The target was a TFIIB-type domain-containing protein from a Deltaproteobacteria bacterium.

Target sequence: MFDDRDIEEEPKVKPQVPLSKIKFYEFDCPNCDANNPMNDGFKHDDEIVCLFCGLEFKVKTLSEDRFKLIPI

Starting minibinder sequence: SPEYEAELAKIIAAILRDIAAGLKELLKMLKEDPKVANSPEFQEAFADLKEELKKILKKNKKLIKRHPDVFDEVLNENFEILREILKIIKAQ

Backbone model:
């Protein structure tokens, strides 16, 4: 009856990466304002360190392009 | 111009290589004697190199992003050395 070849879905299915797998490659330290490039990247729930002031943070990814850093 | 920007990137990368060399000398001193971390001479040299690196990264953020082939290796070197130094200092 219906031909599955003609099913065009609304753009509700976009390529999605789970937020837990999204990588970021730099951060500005919320304590000392130093820029920390990280070529290997970091993702949600990673623990990272500012190499200039030594404070450690946990990464909380908010969206594909935003994260916050929670002091540990 | 693209040619000017490429030459500026090479100049900045050369400065970053000099910083990495200085940090590597400090790491070598720490590996030979970790108590060097407590000396004022080590602390001053380390602080000076970190401050220079911090300023360069902040002033050149866009240039670095546009030229990853020029900067990736030297930045990786600087940050790996910093990580090793911090690890030794924190173990003291």
């Amino acid at each position: 009856m219906f031909d599955d070849r003609d099913i065009e879905e609304e753009p509700k299915v976009k390529p999605q990466v789970p937020l837990s797998k999204i990588k970021f490659y730099e951060f500005d330290c919320p304590n000392c304002d130093a820029n920390n490039p990280m070529n290997d990247g970091f993702k949600h729930d990673d623990e990272i360190v500012c190499l200039f002031c030594g404070l450690e943070f946990k990464v909380k990814t908010l969206s594909e392009d935003r994260f916050k850093l929670i002091p540990i | 111009s693209p040619e000017y920007e490429a030459e500026l990137a090479k100049i900045i990368a050369a400065i970053l290589r000099d910083i990495a060399a200085g940090l590597k000398e400090l790491l070598k001193m720490l590996k030979e004697d970790p108590k060097v971390a407590n000396s004022p001479e080590f602390q001053e040299a380390f602080a000076d190199l970190k401050e220079e690196l911090k300023k360069i990264l902040k002033k050149n953020k866009k240039l670095i992003k546009r030229h990853p082939d020029v900067f990736d290796e030297v930045l990786n070197e600087n940050f790996e050395i910093l990580r090793e130094i911090l690890k030794i200092i924190k173990a003291q």

Every structure and outcome here was a computed prediction, and none was measured in a laboratory.

## Mutant 1: K50M+K58D

Two lysines on the binder's third helix were swapped together. K50 had rested against target F52 and hydrogen-bonded to its backbone, while K58 had formed a salt bridge with target D33.

The pair was expected to reduce affinity, so the starting sequence remained the working design. The mutant could not be placed reliably on the target. Methionine lacks lysine's hydrogen-bond donor and aspartate might repel D33, but the two effects could not be separated.

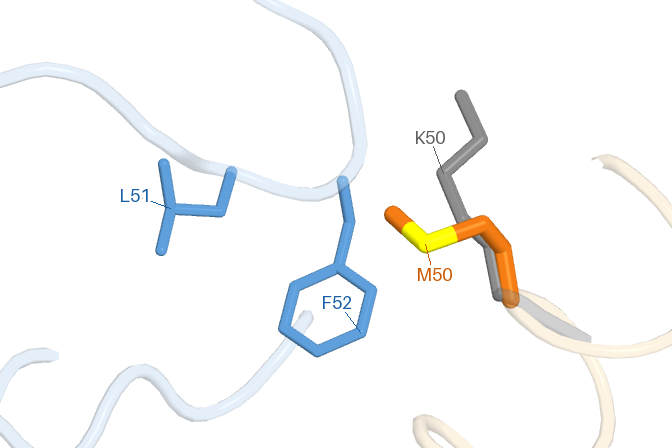
K50M beside target L51 and F52, with the old side chain in gray, the new one in orange and target residues in blue. In every panel, a dashed line is a polar contact in that particular model; some don't hold up in repeat predictions, and the text doesn't count them.

## Mutant 2: K50F

Binder K50 alone was changed, putting phenylalanine where lysine had met both the side chain and the backbone of target F52.

This swap was predicted to destabilize the complex and was dropped. No dependable binding geometry emerged. A ring might seem a natural partner for F52, but it may have fitted less easily than the slender lysine, and it could not donate the hydrogen bond.

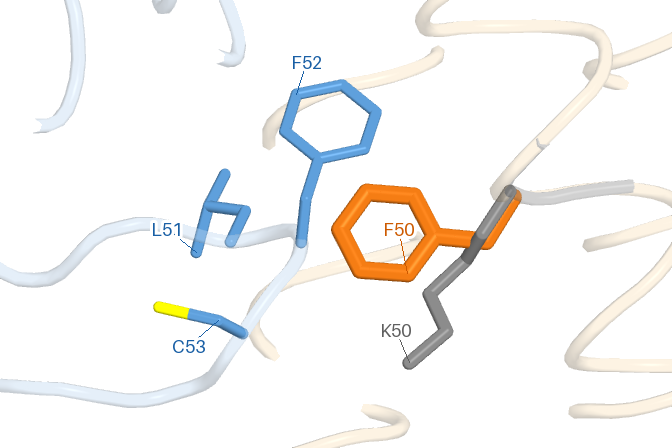
K50F overlaid on the working design's pose, with target L51, F52 and C53.

## Mutant 3: L53N

L53, a turn further along the binder's third helix, had packed against target F52 and was replaced by asparagine.

The change was expected to hurt, and leucine stayed. The mutant's placement was too uncertain for contacts to be read. A polar amide probably made a poorer cover for the F52 ring than a hydrocarbon side chain of similar size.

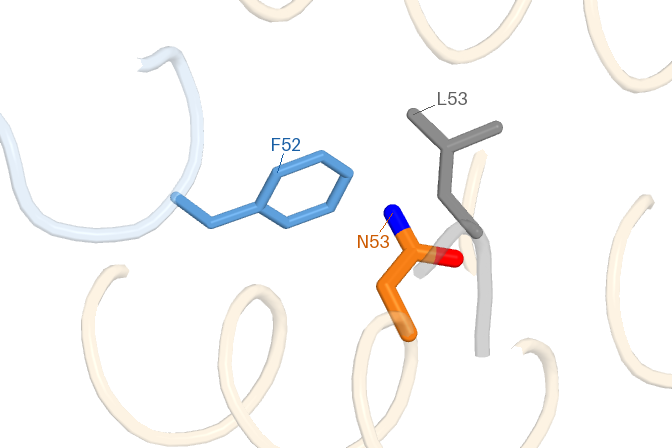
L53N next to target F52.

## Mutant 4: F46Y

Binder F46, also on the third helix, had made no consistent contact with the target. Tyrosine added a hydroxyl to its ring.

The swap was expected to enhance affinity greatly, and it entered the working design. Y46 only grazed target L51, while binder L86 and K90 on the fourth helix both gained packing against target G54. The hydroxyl may have adjusted how the helices sat on the target, since its own faint contact hardly explained so large an effect.

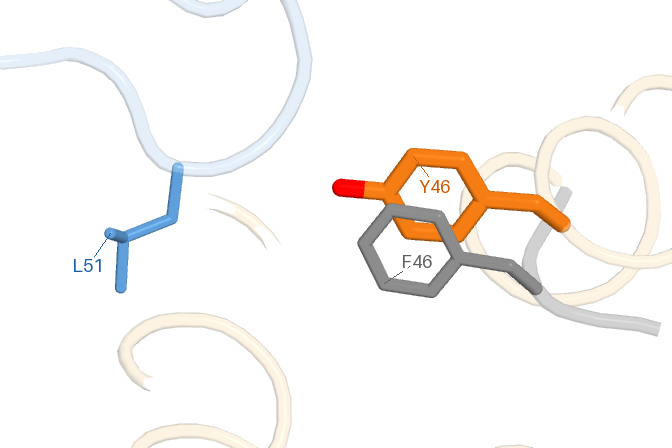
F46Y near target L51.

## Mutant 5: K58L

In the working design, binder K58 formed salt bridges with target D28 and D33, lay against D33 and hydrogen-bonded to its backbone. Leucine took its place.

Affinity was expected to fall, so K58 was retained. L58 merely brushed target D33 and N35, and binder K61 picked up a salt bridge to D28. That replacement apparently did not make up for leaving a nonpolar side chain beside an acidic patch.

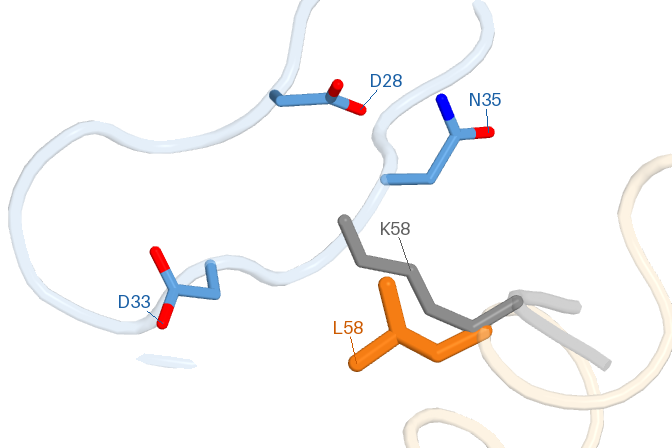
K58L with target D28, D33 and N35.

## Mutant 6: K90H

Histidine replaced K90 near the end of the binder's fourth helix. The lysine had packed against target G54, hydrogen-bonded to its backbone and paired with target E56.

The swap was predicted to destabilize the complex severely and was set aside. H90 kept only a glancing contact with G54, and the distant salt bridge from binder K58 to target D33 also disappeared. Being shorter and mostly neutral, histidine probably lacked both the reach and the charge for this site.

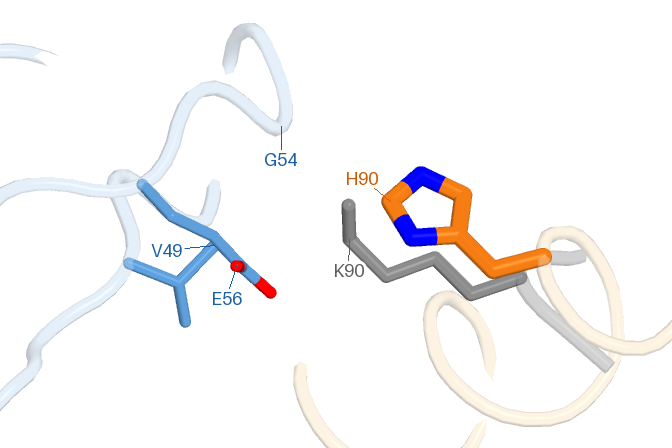
K90H alongside target V49, G54 and E56.

## Mutant 7: L86F

Binder L86, on the fourth helix, had covered target V49, L51 and G54. It was enlarged to phenylalanine.

Predicted affinity was essentially unchanged, and the working design kept leucine. F86 still met V49 and L51 but no longer G54. Binder K61 gained a salt bridge to target D28, while binder F79 lost its packing with target L51, binder L82 lost target F52, and binder K90 lost its hydrogen bond to G54. The larger hydrophobe seemed to be accommodated by rearrangement, with no net benefit.

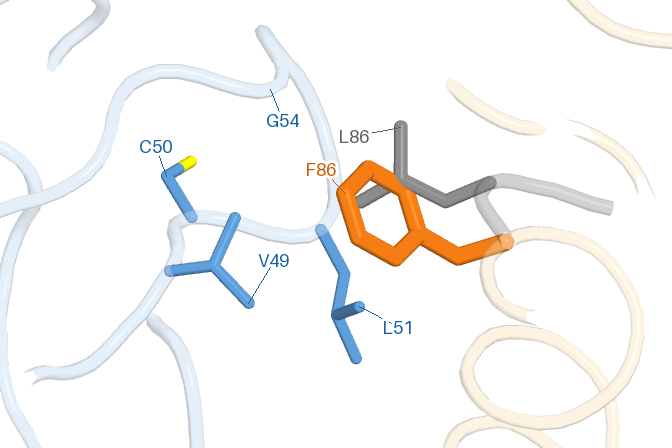
L86F among target V49, C50, L51 and G54.

## Mutant 8: Y46R+K58F

Both swaps fell on the binder's third helix. Y46 had lightly touched target L51, and K58 had engaged target D28 and D33.

Together they were expected to hurt badly, and neither was kept. The prediction gave no trustworthy arrangement of the two proteins. Removing the charge at position 58 was a plausible cost, as with K58L, but arginine near the hydrophobic L51 could also have contributed.

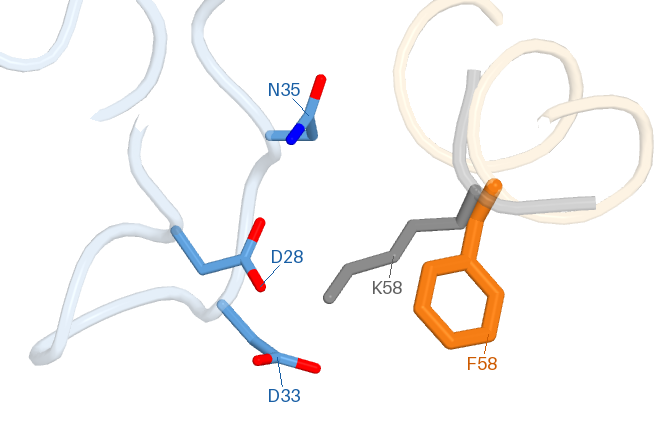
K58F superimposed on the working design's pose, with target D28, D33 and N35.

## Mutant 9: K90Y

Binder K90, the partner of target G54 and E56, was changed to tyrosine.

This was expected to reduce affinity, and lysine remained. Y90 preserved both the packing against G54 and the hydrogen bond to its backbone, but had no salt bridge to E56. Set beside the heavier penalty for histidine, this suggested that the G54 contacts and the charge pair each mattered.

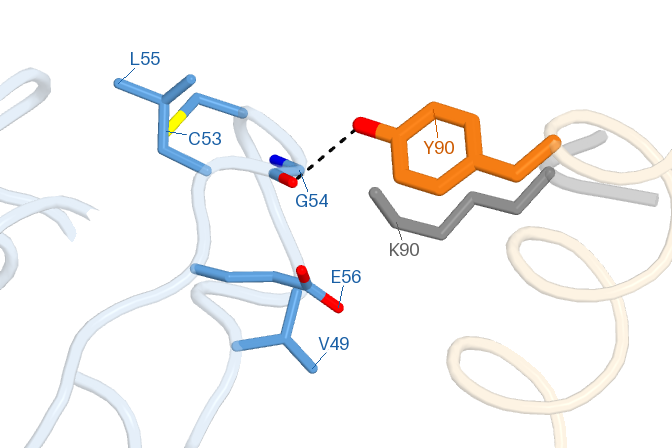
K90Y with target V49, C53, G54, L55 and E56.

## Mutant 10: K54V

K54 on the binder's third helix had stretched across target A34 and F52 to hydrogen-bond with the backbone of target C32. It was shortened to valine.

A large loss of stability was predicted for the complex, and the swap was discarded. With the binder's position unresolved, no new contacts could be assigned. Valine has no side-chain donor for C32 and is less suited to helices, either of which may have counted.

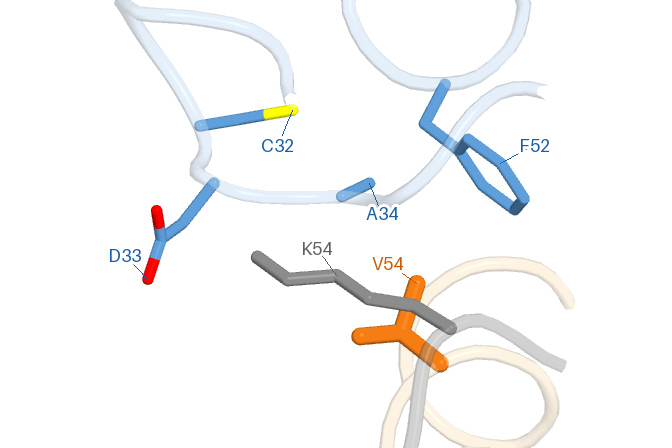
K54V near target C32, D33, A34 and F52.

## Mutant 11: K65L+F79H

Binder K65, on the third helix, had formed a salt bridge with target E26. Binder F79, on the fourth, had sat against target P37, L51 and F52. They became leucine and histidine, respectively.

The combination was expected to reduce affinity sharply and was not carried forward. L65 scarcely reached E26, and H79 retained only L51. Binder L57 and L75 gained contact with P37, and binder K61 with target N35, but binder L82 lost F52, and binder R83 and L86 lost L51. A polar ring probably disturbed the hydrophobic patch, although the missing salt bridge could have shared the blame.

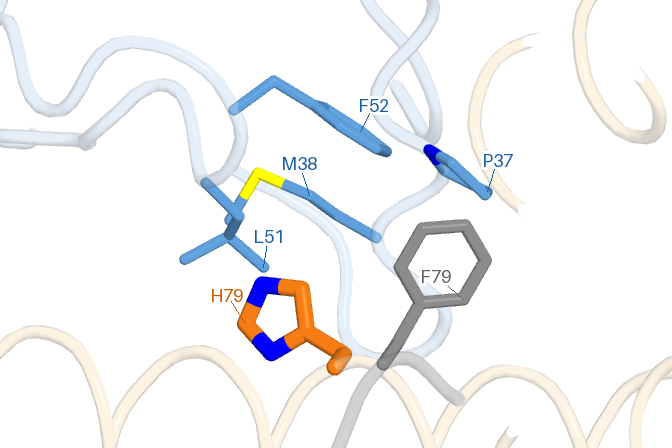
F79H with target P37, M38, L51 and F52.

## Mutant 12: K54Y

Tyrosine was tried in place of binder K54, which had bonded to the target's C32 backbone and lain over A34 and F52.

The swap was expected to hurt, leaving the working design as it was. Y54 maintained the packing but lost the hydrogen bond. Binder R83 gained a hydrogen bond to the backbone of target P37, and binder K90 settled against target E56. These additions apparently did not replace what the lysine's amino group had supplied.

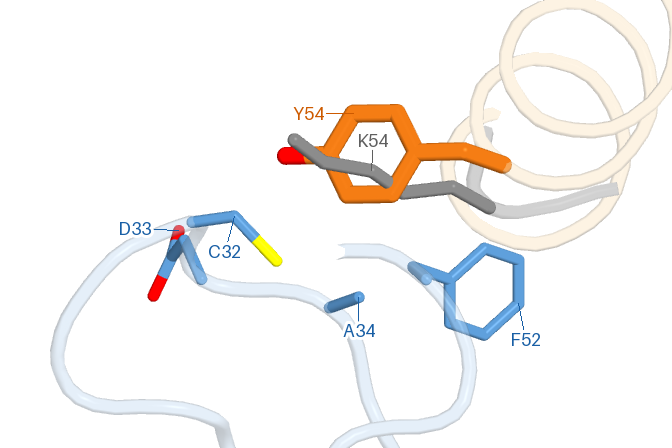
K54Y beside target C32, D33, A34 and F52.

## Mutant 13: L57Q

Binder L57, on the third helix, made only marginal contact with target N35 and F52 in the working design. It was swapped for glutamine.

The change was predicted to stabilize the complex, and Q57 joined Y46 in the working design. Glutamine touched the same two residues just as lightly, so the contacts did not explain the gain. An amide may simply have suited the polar surroundings of N35 better.

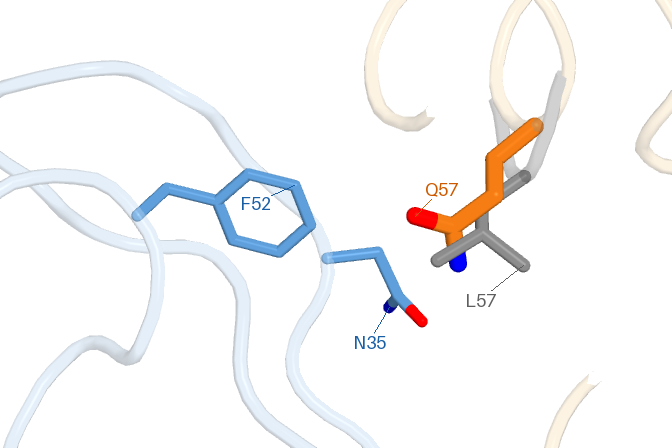
L57Q with target N35 and F52.

## Mutant 14: N76H

N76 on the binder's fourth helix had hydrogen-bonded to target N39 and was replaced by histidine.

The swap was expected neither to help nor to hurt, and it was not adopted. H76 also hydrogen-bonded to N39. Both side chains can donate or accept such a bond, which probably made them interchangeable here.

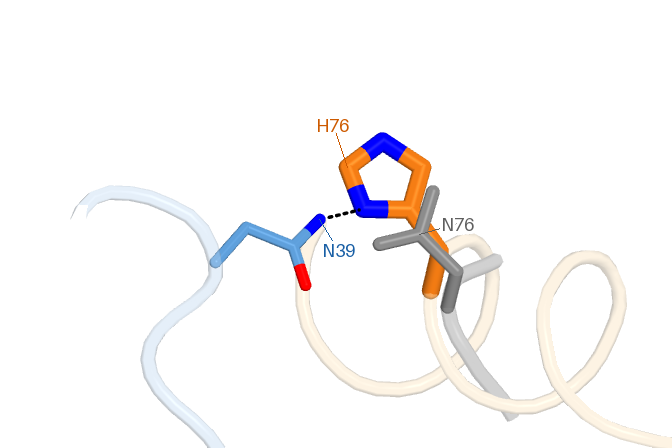
N76H next to target N39.

## Mutant 15: Y46K+L86E

Charges were introduced at two binder positions. Y46 had skimmed target L51, while L86 had packed against target V49, L51 and G54.

The pair was predicted to be strongly destabilizing and was rejected. K46 had no persistent target contact, and E86 only grazed L51. Binder K50 moved its hydrogen bond from the backbone of target F52 to that of L51, binder L82 lost F52, and binder K90 lost its bond to G54. New polar links joined binder Q57 and K61 to target N35 and D28, respectively. A carboxylate on the hydrophobic patch was a likely cost, but neither swap was tested alone.

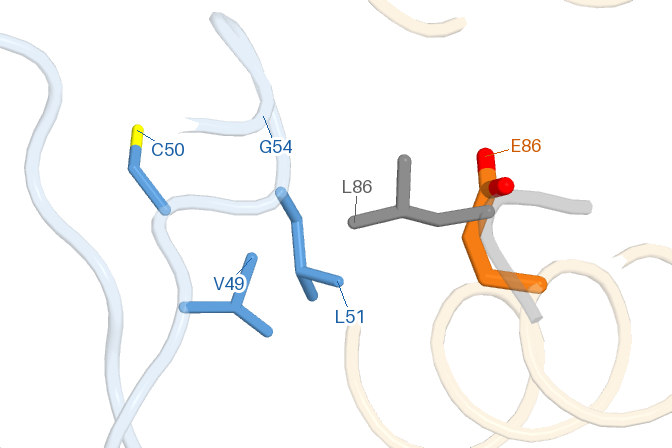
L86E among target V49, C50, L51 and G54.

## Mutant 16: K54F

Phenylalanine replaced binder K54, whose contacts were still the target's C32 backbone, A34 and F52.

Affinity was expected to drop steeply, so lysine was kept. F54 lay against A34 and F52 without bonding to C32. Binder N76 traded its hydrogen bond to target N39 for packing, and binder L82 and L86 lost target F52 and G54, respectively. Valine, tyrosine and phenylalanine had all fallen short, suggesting that this position needed lysine's charged, hydrogen-bonding tip as well as its hydrocarbon stem.

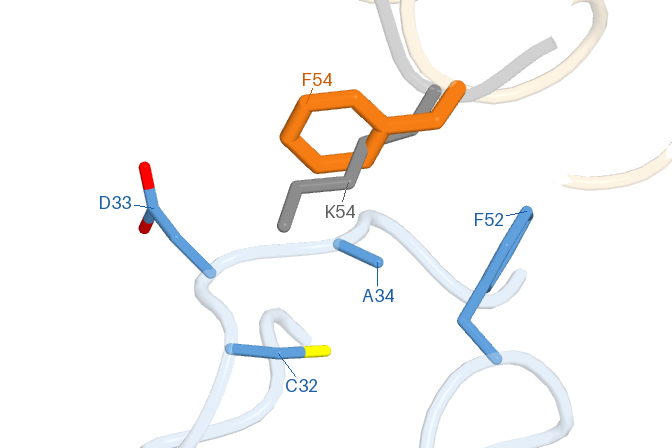
K54F with target C32, D33, A34 and F52.

## Mutant 17: V36A+F79M

Binder V36, on the second helix, had no regular target contact and became alanine. Binder F79, which had rested on target P37, L51 and F52, became methionine.

The pair was expected to enhance affinity, and both swaps passed into the working design. Binder A36 still had no regular contact, whereas M79 kept the ring's partners and added target N36. Binder Q57 gained a hydrogen bond to the backbone of target N35, binder N76 went from hydrogen bonding to packing with target N39, and binder L86 lost target V49. Flexible methionine may have followed the surface more closely, though an indirect effect of V36A could not be excluded.

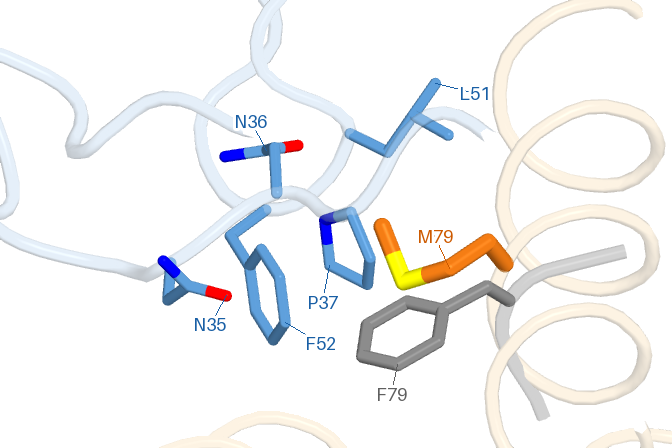
F79M beside target N35, N36, P37, L51 and F52.

## Mutant 18: R83A

Binder R83, on the fourth helix, had leaned on target L51. It was trimmed to alanine.

The predicted stability of the complex hardly moved, and arginine stayed in the working design. A83 still packed against L51, suggesting that the useful contact came from the base of the side chain and that the charged end added little.

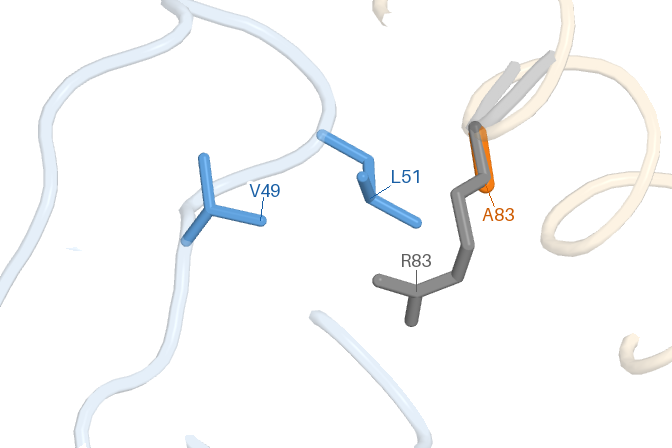
R83A near target V49 and L51.

## Mutant 19: K50W

Tryptophan replaced binder K50, which had packed against target F52 and hydrogen-bonded to its backbone.

The swap was expected to hurt considerably and was not retained. W50 nevertheless made both kinds of contact, while binder K61 gained a salt bridge to target D28 and binder N76 regained its hydrogen bond to target N39. The contacts did not account for the result. Lost positive charge was one possibility, since every replacement tried at position 50 removed it.

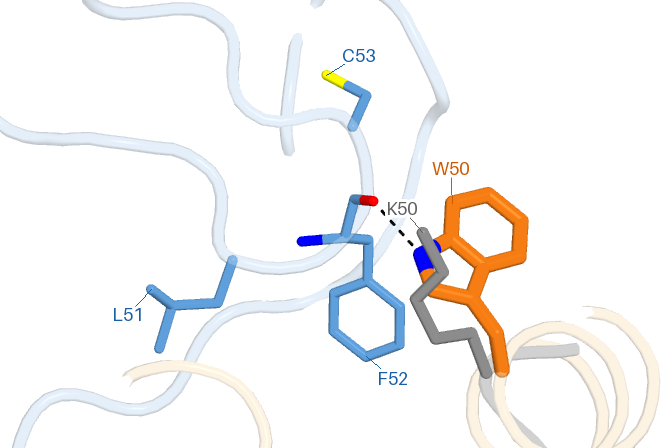
K50W alongside target L51, F52 and C53.

## The resulting design

The best design overall was mutant 17, carrying V36A+F46Y+L57Q+F79M relative to the start. It was predicted to form a far more stable complex than the starting design, and its interface was modelled with confidence.

Final sequence: SPEYEAELAKIIAAILRDIAAGLKELLKMLKEDPKAANSPEFQEAYADLKEELKKIQKKNKKLIKRHPDVFDEVLNENMEILREILKIIKAQ

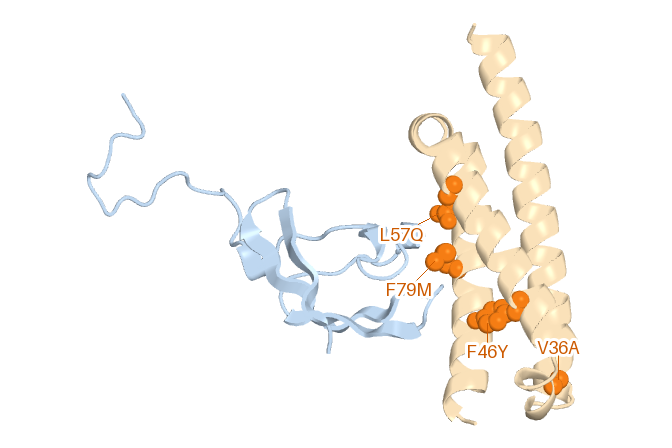
The whole final complex, with the target in pale blue, the binder in pale orange and side chains that differ from the start as orange spheres.

## What the target wanted from a binder

The predictions favored hydrophobic cover for target L51 and F52, supplied by binder L53, M79, L82 and L86, with M79 extending to target N36 and P37. Tyrosine at binder position 46 gave the largest predicted gain despite little direct contact. Glutamine was preferred to leucine at position 57, where it ultimately hydrogen-bonded to target N35. Methionine at position 79 was supported only in combination with V36A.

Around that patch, the predictions favored lysines on the binder: K50 for the target's F52 backbone, K54 for its C32 backbone, K58 for D33, and K90 for G54 and E56. Binder K65 paired with target E26 but was never changed alone. There was some freedom at binder positions 76, 83 and 86, which tolerated histidine, alanine and phenylalanine, respectively.

The predictions argued against aromatic or aliphatic replacements for binder K50, K54, K58 and K90, even where packing survived. They also disfavored polar or charged groups within the binder's hydrophobic cover, directly at position 53 and, on the weaker evidence of paired swaps, at 79 and 86. The same qualified caution applied to a positive charge at position 46.